Scientist: The target is a CoA-binding protein from the Terrabacteria group.

Target sequence: MTRTLSRDFTALFAPRSVAVIGASNDHRKYGNWLSAQALRMTGERQVHLVNKRGESVLGQVPLRSLSDLNEAIDLAVITVPVNAFEDAVDDALAAGAGAIVGVTAGFAELGPDGKAIQDRLVRKIRDAGAMLLGPNCLGISDSTTQLTLASNPLPAGRVS

Starting binder: MSIFDPDGRVIVVFETYDGILVVLVIDGDRVRVRRAPKDKEDEYEERTFDLFKDLDKAMDFIYR

A model of the two together, with the target as the first chain:
Amino acid sequence: MTRTLSRDFTALFAPRSVAVIGASNDHRKYGNWLSAQALRMTGERQVHLVNKRGESVLGQVPLRSLSDLNEAIDLAVITVPVNAFEDAVDDALAAGAGAIVGVTAGFAELGPDGKAIQDRLVRKIRDAGAMLLGPNCLGISDSTTQLTLASNPLPAGRVS
Amino acid sequence: MSIFDPDGRVIVVFETYDGILVVLVIDGDRVRVRRAPKDKEDEYEERTFDLFKDLDKAMDFIYR
């Protein structure tokens, strides 16, 4: 078993499954926008919406946690508030995520605590064989794999 | 955003906790990674990594 020694970007750019952790019906939140975009991709890959409260999101019944799945995920997109971010990372890693995209804002105002959290999270994620992009990520887009998880509509080949 | 509008197909843009702006672009079998202080975007450093072999090295570069 040598997967932890030879990892690649496939889980990020060509995921077979995507989870949106922090899915929301509040149209002003990234959790709503990203959930809507993820649901448009169900013809190309598996999509899981995760909401701790179990509230319906965009007409879907979400998982409360990825622990309810019997299968691994490739990509987790995390939109929860700063104070819930590490718990969401733990959920994604336990579900086998190879890539984590953090779109959570507000970490810059944590000062030294933010740095310590980043160092701990980066080490934890790497030790599990995964990668982190973020935490303040604009999203990801790749028209060749029909992956679109961005805060704004994007032309092919750009992120804004 | 001149440094963030390359010819590549895919771009990922994020900011680390310590104010580093990171841009990733897929170019063939390679991923190009640009790294610059947020307030000094024209002073970027860029490295290219094999998309299928060099993840650990790319992550080391990103979060060094």

Colleague: All structures and binding outcomes here are predictions, with no experimental measurements behind them.

Scientist: The first mutant carries Y17F and K53R, both in binder loops. Tyr17 rests against the target's Phe107, Gly114, Ile117, Gln118 and Pro135, while Lys53 grazes target Arg7. Would these edits strengthen the grip?

Colleague: Yes, predicted binding strengthens, and this becomes the running best. The binder shifts, and Phe17 reaches target Phe85, Leu121 and Leu132, while Arg53 makes no lasting contact. Shedding the hydroxyl probably suits this greasy pocket, though the edits are not tested separately.

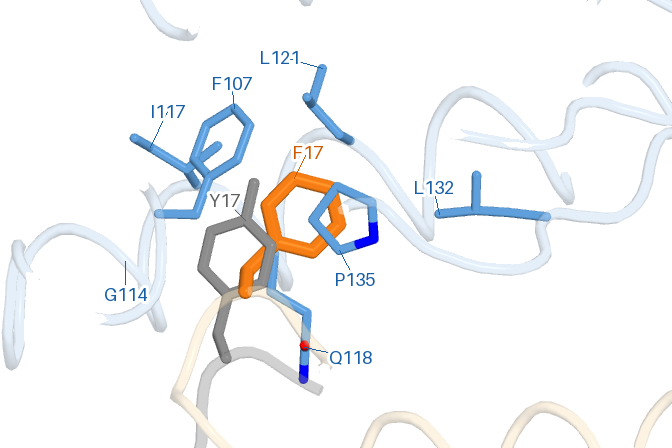
Y17F near target Phe107, Ile117, Leu121 and Leu132, with the old side chain gray, the new one orange and target residues blue. Here and below, any dashes link polar atoms that lie close in one sampled model; some don't hold up in repeat predictions, and the text doesn't count them.

Scientist: Next come V10M and T16M, in the binder's first strand. Val10 touches target Phe13 and Asp142; Thr16 brushes Gln118, Gly134 and Pro135. Do they raise, lower or preserve binding?

Colleague: They lower it in the model. Met16 leans on target Gln118, but Met10 only skims Ser141 and Leu154. The binder moves and its Phe17 loses target Phe85 and Ile117, so the longer side chains may unseat that ring.

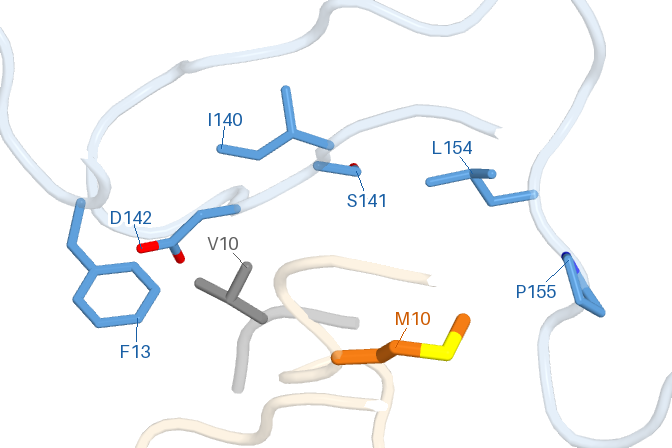
V10M with target Phe13, Ser141, Asp142 and Leu154.

Scientist: In the binder's loops, Gly8 sits lightly by target Ser143 and Thr144, and Leu51 lies on Phe9. Could G8S with L51W cost some grip?

Colleague: Yes, the predicted grip loosens sharply, and no reliable bound arrangement emerges. Tryptophan may be too bulky beside target Phe9, or the loop may need glycine's flexibility.

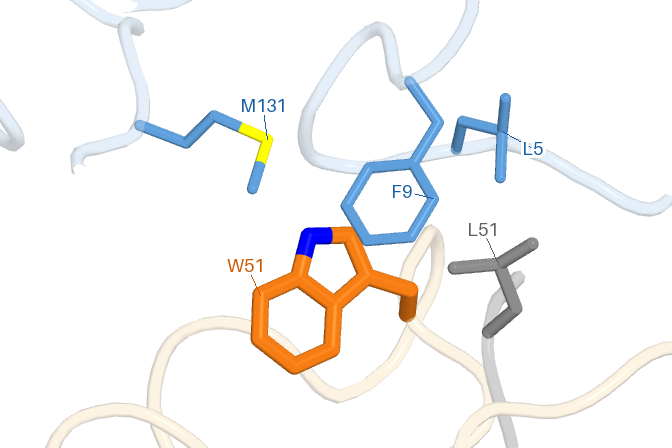
L51W overlaid on the earlier pose, near target Leu5, Phe9 and Met131.

Scientist: Binder Phe17 fills its pocket, Asp18 touches target Lys115, and Phe52 meets target Arg3 and Leu5. Would F17Q, D18Q and F52H strengthen binding?

Colleague: No, predicted binding is far weaker, with no trustworthy placement. Polar glutamine is a likely misfit in the hydrophobic pocket, although the charge beside target Lys115 disappears too.

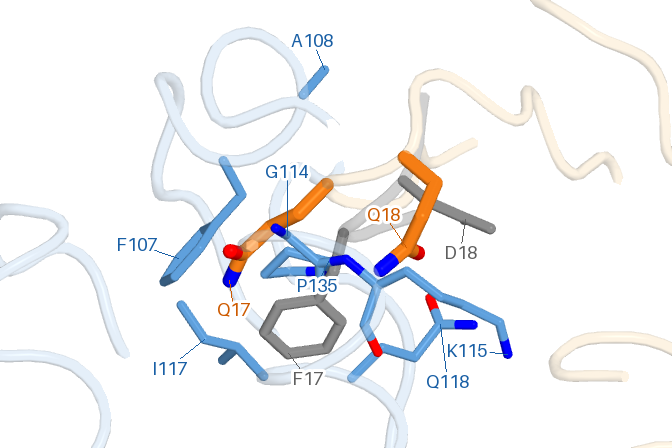
F17Q and D18Q overlaid on the earlier pose, near target Phe107, Lys115 and Ile117.

Scientist: Take F17Y and F52T, changing those same rings, plus M59Q in the binder's helix, where Met59 lies against target Arg126 and Met131. Is binding raised, lowered or preserved?

Colleague: Greatly lowered, by prediction, and the binder finds no convincing position. Tyr17 is accommodated in the starting design, so I suspect the loss of hydrophobic bulk at binder position 52 or 59.

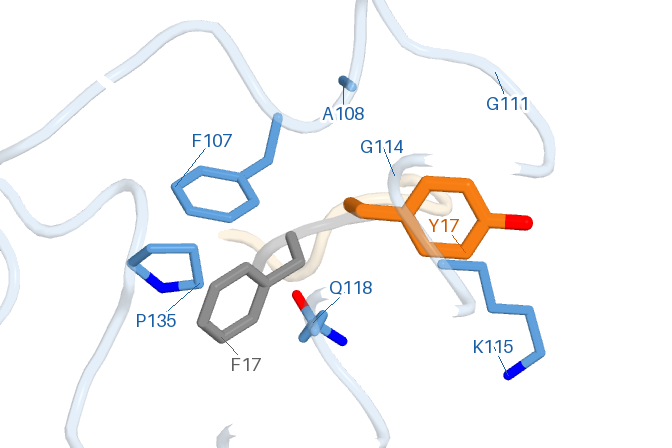
F17Y with target Phe107, Gly114, Gln118 and Pro135.

Scientist: Could D5S and F52Y loosen the grip? Binder Asp5 has no regular partner, and Phe52 touches target Arg3 and Leu5.

Colleague: No, the modelled grip stays about as before, and the running best stands. Neither new residue keeps hold of the target, which suggests those Phe52 contacts count for little.

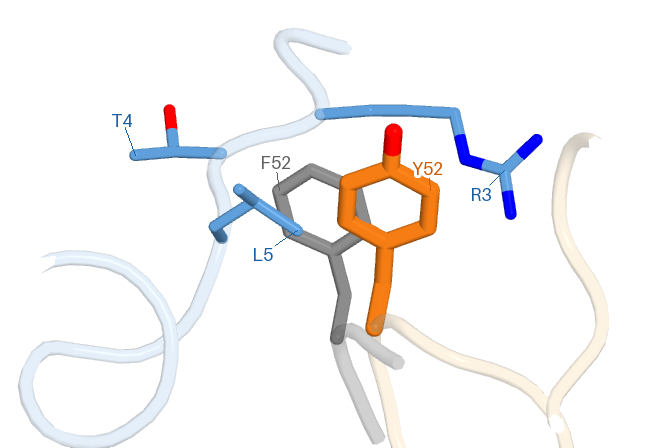
F52Y with target Arg3, Thr4 and Leu5.

Scientist: Now V10F and V13I. Binder Val10 touches target Phe13 and Asp142. Val13 pairs its backbone with target Leu138 and Gly139 and contacts Leu138 and Leu154. Would these strengthen binding?

Colleague: Yes, binding is predicted to strengthen, making this the running best. Phe10 adds target Leu12 and Ile140. Ile13 keeps the backbone hydrogen bonds and trades Leu154 for Val159. The ring plausibly covers a hydrophobic patch that valine cannot span, while isoleucine remains well suited to a strand.

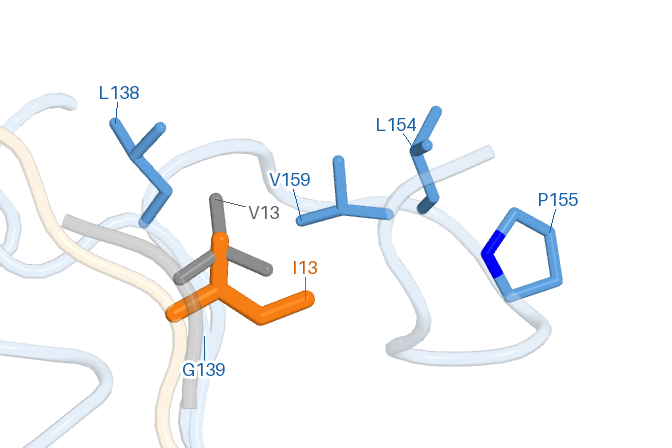
V13I with target Leu138, Gly139, Leu154 and Val159.

Scientist: Binder Glu15 touches target Ala108 and hydrogen-bonds to Asn136 through both backbone and side chain. Leu55, in the helix, contacts target Arg7, Asp8, Phe9 and Met131. Do E15I and L55A raise, lower or preserve binding?

Colleague: They roughly preserve it in the prediction, and are not kept. Ile15 retains the backbone bond and picks up target Leu138; Ala55 gives up Met131. Neither original side chain looks essential.

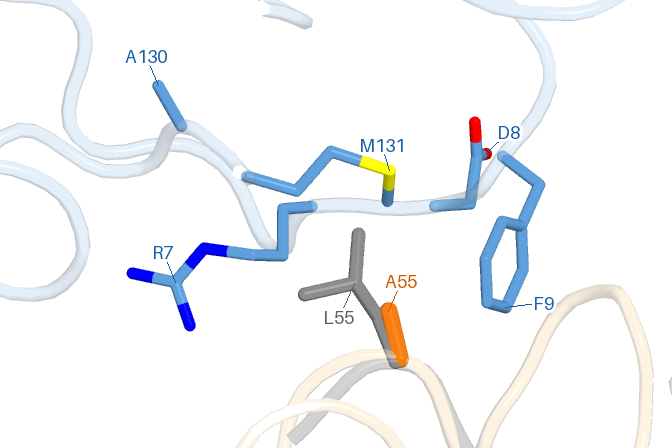
L55A with target Arg7, Asp8, Phe9 and Met131.

Scientist: Could V12M, T16Y and D18Y cost grip? Binder Val12 sits on target Leu133 and Ile140, Thr16 brushes the area around Gln118, and Asp18 touches Lys115.

Colleague: Yes, the computed grip loosens greatly. Met12 and Tyr16 find extra partners, but the binder shifts, Ile13 loses its backbone bond to target Gly139, and Phe17 leaves target Phe85. The added bulk probably disturbs the strand pairing.

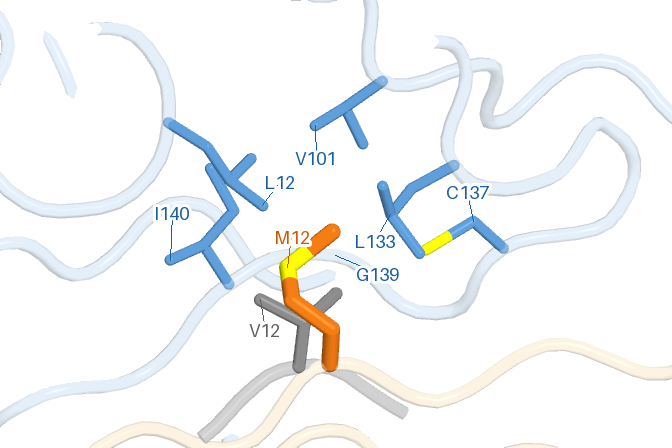
V12M with target Leu12, Val101, Leu133 and Ile140.

Scientist: Binder Leu51 covers target Phe9 and Phe13, and Leu55 lies along Arg7, Asp8, Phe9 and Met131. Would L51A and L55G strengthen the hold?

Colleague: No, predicted binding stays roughly where it is, so the running best remains. Gly55 scarcely reaches the target, but Ala51 forms a backbone hydrogen bond with target Phe9, and binder Leu24 now touches that ring. These may offset the lost packing.

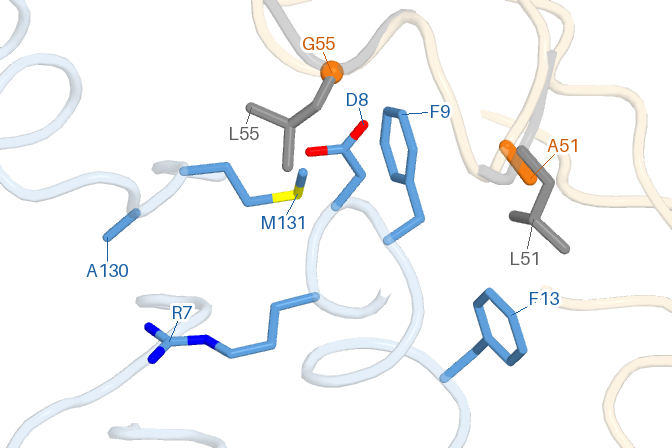
L55G and L51A with target Arg7, Phe9, Phe13 and Met131.

Scientist: What about E15V and D18E, with binder Glu15 bonded to target Asn136 and Asp18 against Lys115? Higher, lower or unchanged binding?

Colleague: Much lower in the model, with no dependable pose. The contacts don't explain it. Isoleucine is tolerated at binder position 15, which tentatively points to the longer acid at 18.

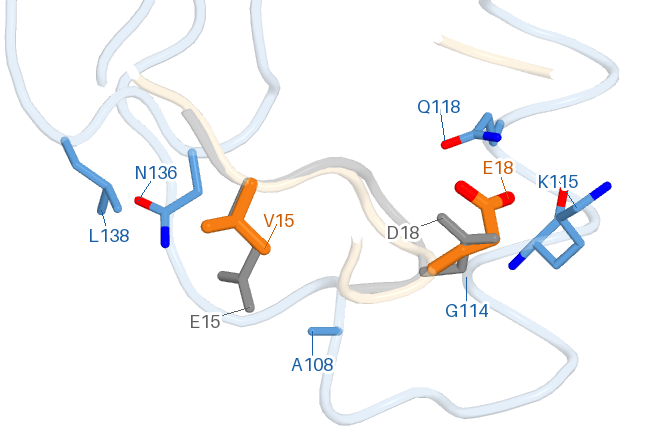
E15V and D18E overlaid on the earlier pose, near target Lys115, Asn136 and Leu138.

Scientist: In the binder's helix, Met59 contacts target Arg126, Met131 and Leu132. Tyr63 lies against Gln118, Val122 and Leu132 and hydrogen-bonds to the backbone of Leu132 and Gly134. Could M59F and Y63I cost grip?

Colleague: Yes, a great deal is expected to go, and no credible complex forms. Isoleucine cannot make tyrosine's side-chain hydrogen bonds, and a rigid ring may fit poorly where methionine bends.

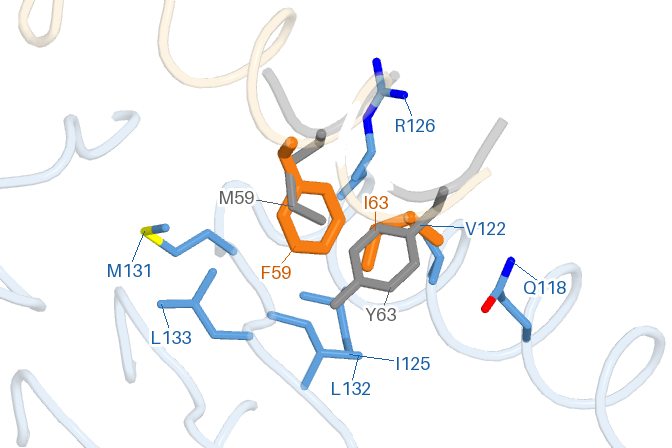
Y63I and M59F overlaid on the earlier pose, near target Val122, Arg126, Met131 and Leu132.

Scientist: Binder Phe4 has no stable contact, while Phe10 touches target Leu12, Phe13, Ile140 and Asp142. Would F4W and F10V strengthen binding?

Colleague: No, they weaken the predicted grip. Trp4 gains target Val159, but Val10 merely grazes Ser141 and Asp142. With binder Ile13 still present, this supports Phe10 as a source of the earlier gain, though Trp4 clouds the comparison.

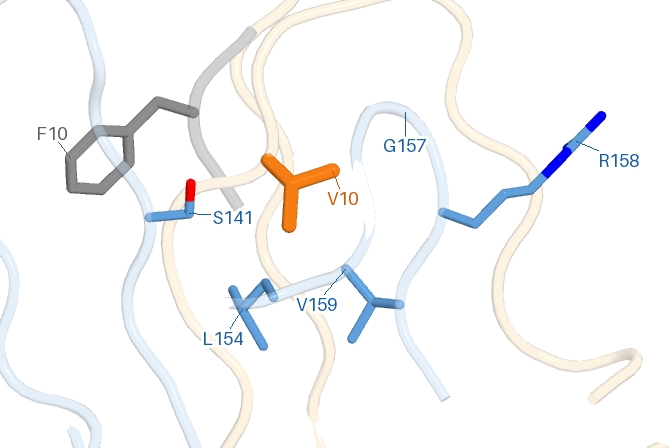
F10V, with the old binder overlaid on the new pose, near target Ser141, Leu154 and Val159.

Scientist: Binder Ile62 just reaches target Leu133, and Tyr63 bonds to the backbone of Leu132 and Gly134. Do I62T and Y63F raise, lower or preserve binding?

Colleague: They lower it steeply in the prediction, leaving the binder's position uncertain. Phenylalanine keeps the ring but lacks the hydroxyl, so those hydrogen bonds probably matter. Thr62 could also unsettle the binder's helix.

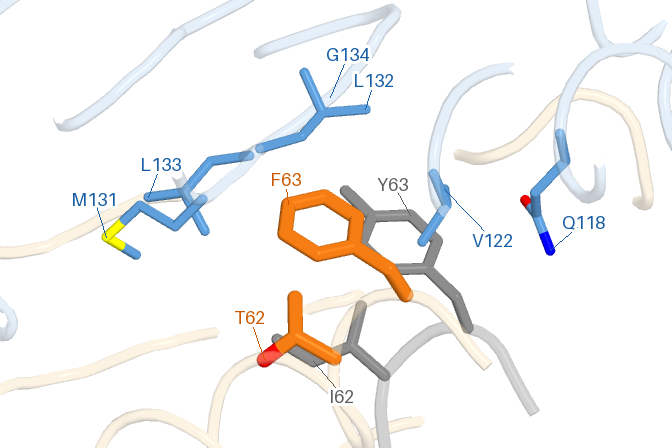
Y63F and I62T overlaid on the earlier pose, near target Leu132, Leu133 and Gly134.

Scientist: Could M59W and I62E loosen the hold? Binder Met59 rests on target Arg126, Met131 and Leu132, with Ile62 at the edge of Leu133.

Colleague: Yes, the modelled hold loosens severely, without a believable bound state. Even with binder Tyr63 intact, this surface may reject a large ring or a charge among its hydrophobic residues.

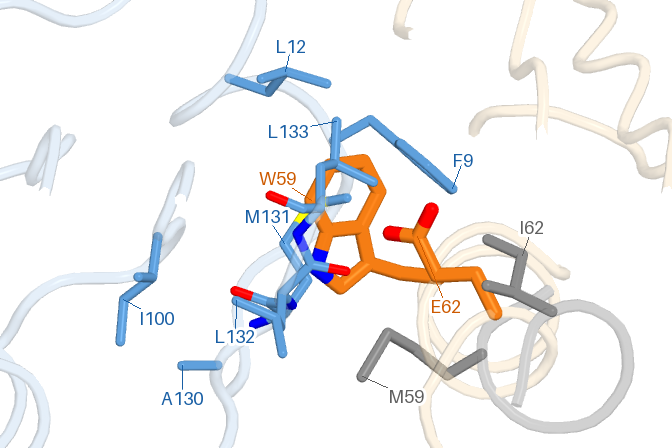
M59W and I62E overlaid on the earlier pose, near target Met131, Leu132 and Leu133.

Scientist: Binder Phe14 contacts target Leu133, Gly134 and Cys137, Asp18 touches Lys115, and Tyr63 bonds to Leu132 and Gly134. Would F14L, D18G and Y63L strengthen binding?

Colleague: No, predicted binding falls a long way, and no reliable pose remains. Losing the tyrosine's hydrogen bonds is again a plausible cause, but any of these edits could contribute.

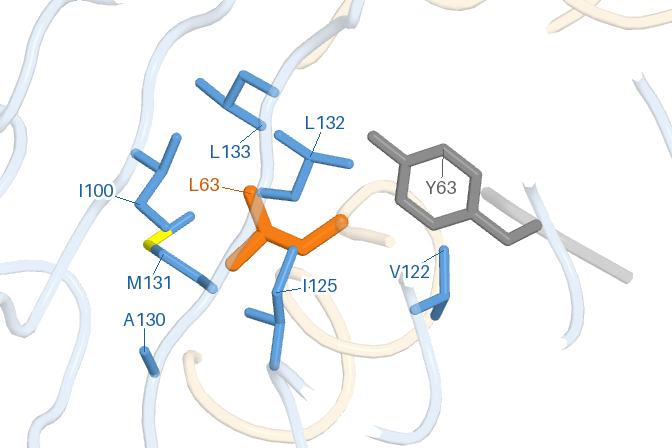
Y63L overlaid on the earlier pose, near target Val122, Ile125 and Leu132.

Scientist: Consider F17L, D50V and F52R. Binder Phe17 reaches into the pocket with target Phe85 and Leu121, Asp50 brushes Phe9, and Phe52 now touches Asp8. Is binding raised, lowered or preserved?

Colleague: Lowered, the model says. Val50 still only brushes target Phe9, and Arg52 hydrogen-bonds to Thr10, but Leu17 misses Phe85, Ile117, Leu121 and Leu132. Leucine seems too small to fill the pocket.

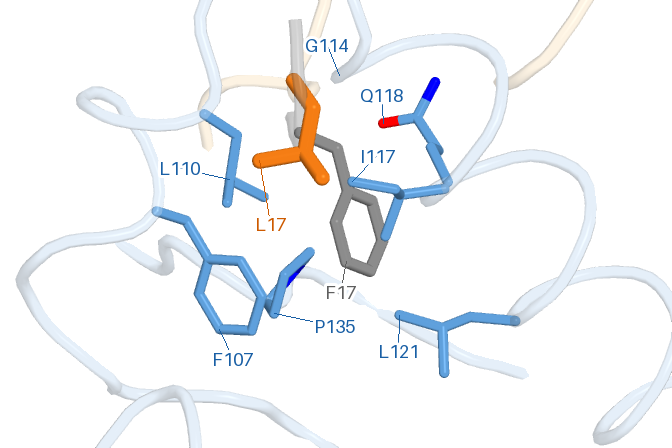
F17L with target Phe107, Ile117, Gln118 and Leu121.

Scientist: Binder Val25, in the second strand, has no persistent target contact. Asp50 grazes target Phe9, and Leu51 covers Phe9 and Phe13. Could V25A, D50N and L51I cost grip?

Colleague: No, the predicted grip tightens, and this becomes the running best. Ala25 and Asn50 add no contacts. Ile51 keeps both rings and makes a backbone hydrogen bond to target Phe9, which binder Ile26 now also touches. That bond appears in mutants that don't improve, so pairing it with snug packing may be what helps, though no edit is isolated.

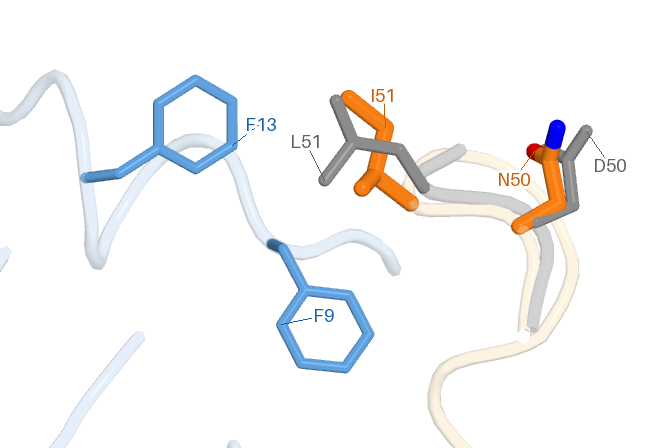
L51I and D50N with target Phe9 and Phe13.

Scientist: Which design is best overall?

Colleague: That one, carrying V10F, V13I, Y17F, V25A, D50N, L51I and K53R. It is predicted to bind far better than the start, with a confidently modelled interface.

Final binder: MSIFDPDGRFIVIFETFDGILVVLAIDGDRVRVRRAPKDKEDEYEERTFNIFRDLDKAMDFIYR

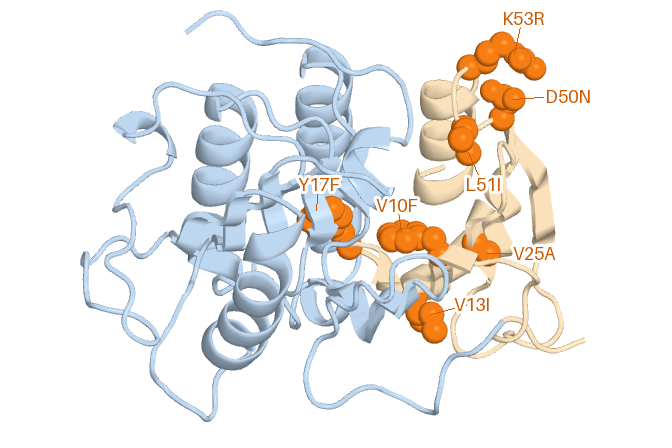
The whole final complex, with the target pale blue, the binder pale orange and side chains that differ from the start as orange spheres.

Scientist: So what does this target want from a binder?

Colleague: The predictions favor a binder strand, residues 9 to 15, pairing its backbone along the target from Asn136 to Ser143. They favor phenylalanine at binder position 10, over target Leu12, Phe13 and Ile140, and at 17, in the pocket around target Phe85 and Leu121. Binder Val12, Ile13 and Phe14 supply hydrophobic packing between them.

In the binder's helix, they favor Tyr63, with its hydroxyl for the target's backbone, and flexible Met59 against target Met131. Binder Asp18 beside target Lys115 is worth keeping, and Ile51 suits target Phe9 and Phe13, while position 55 tolerates small residues.

Since the edits come in groups, the cautions are inferences: avoid smaller side chains at binder positions 10 and 17, extra bulk at 12 and 16, large rings at 51 and 59, polar residues at 62, and replacing Tyr63.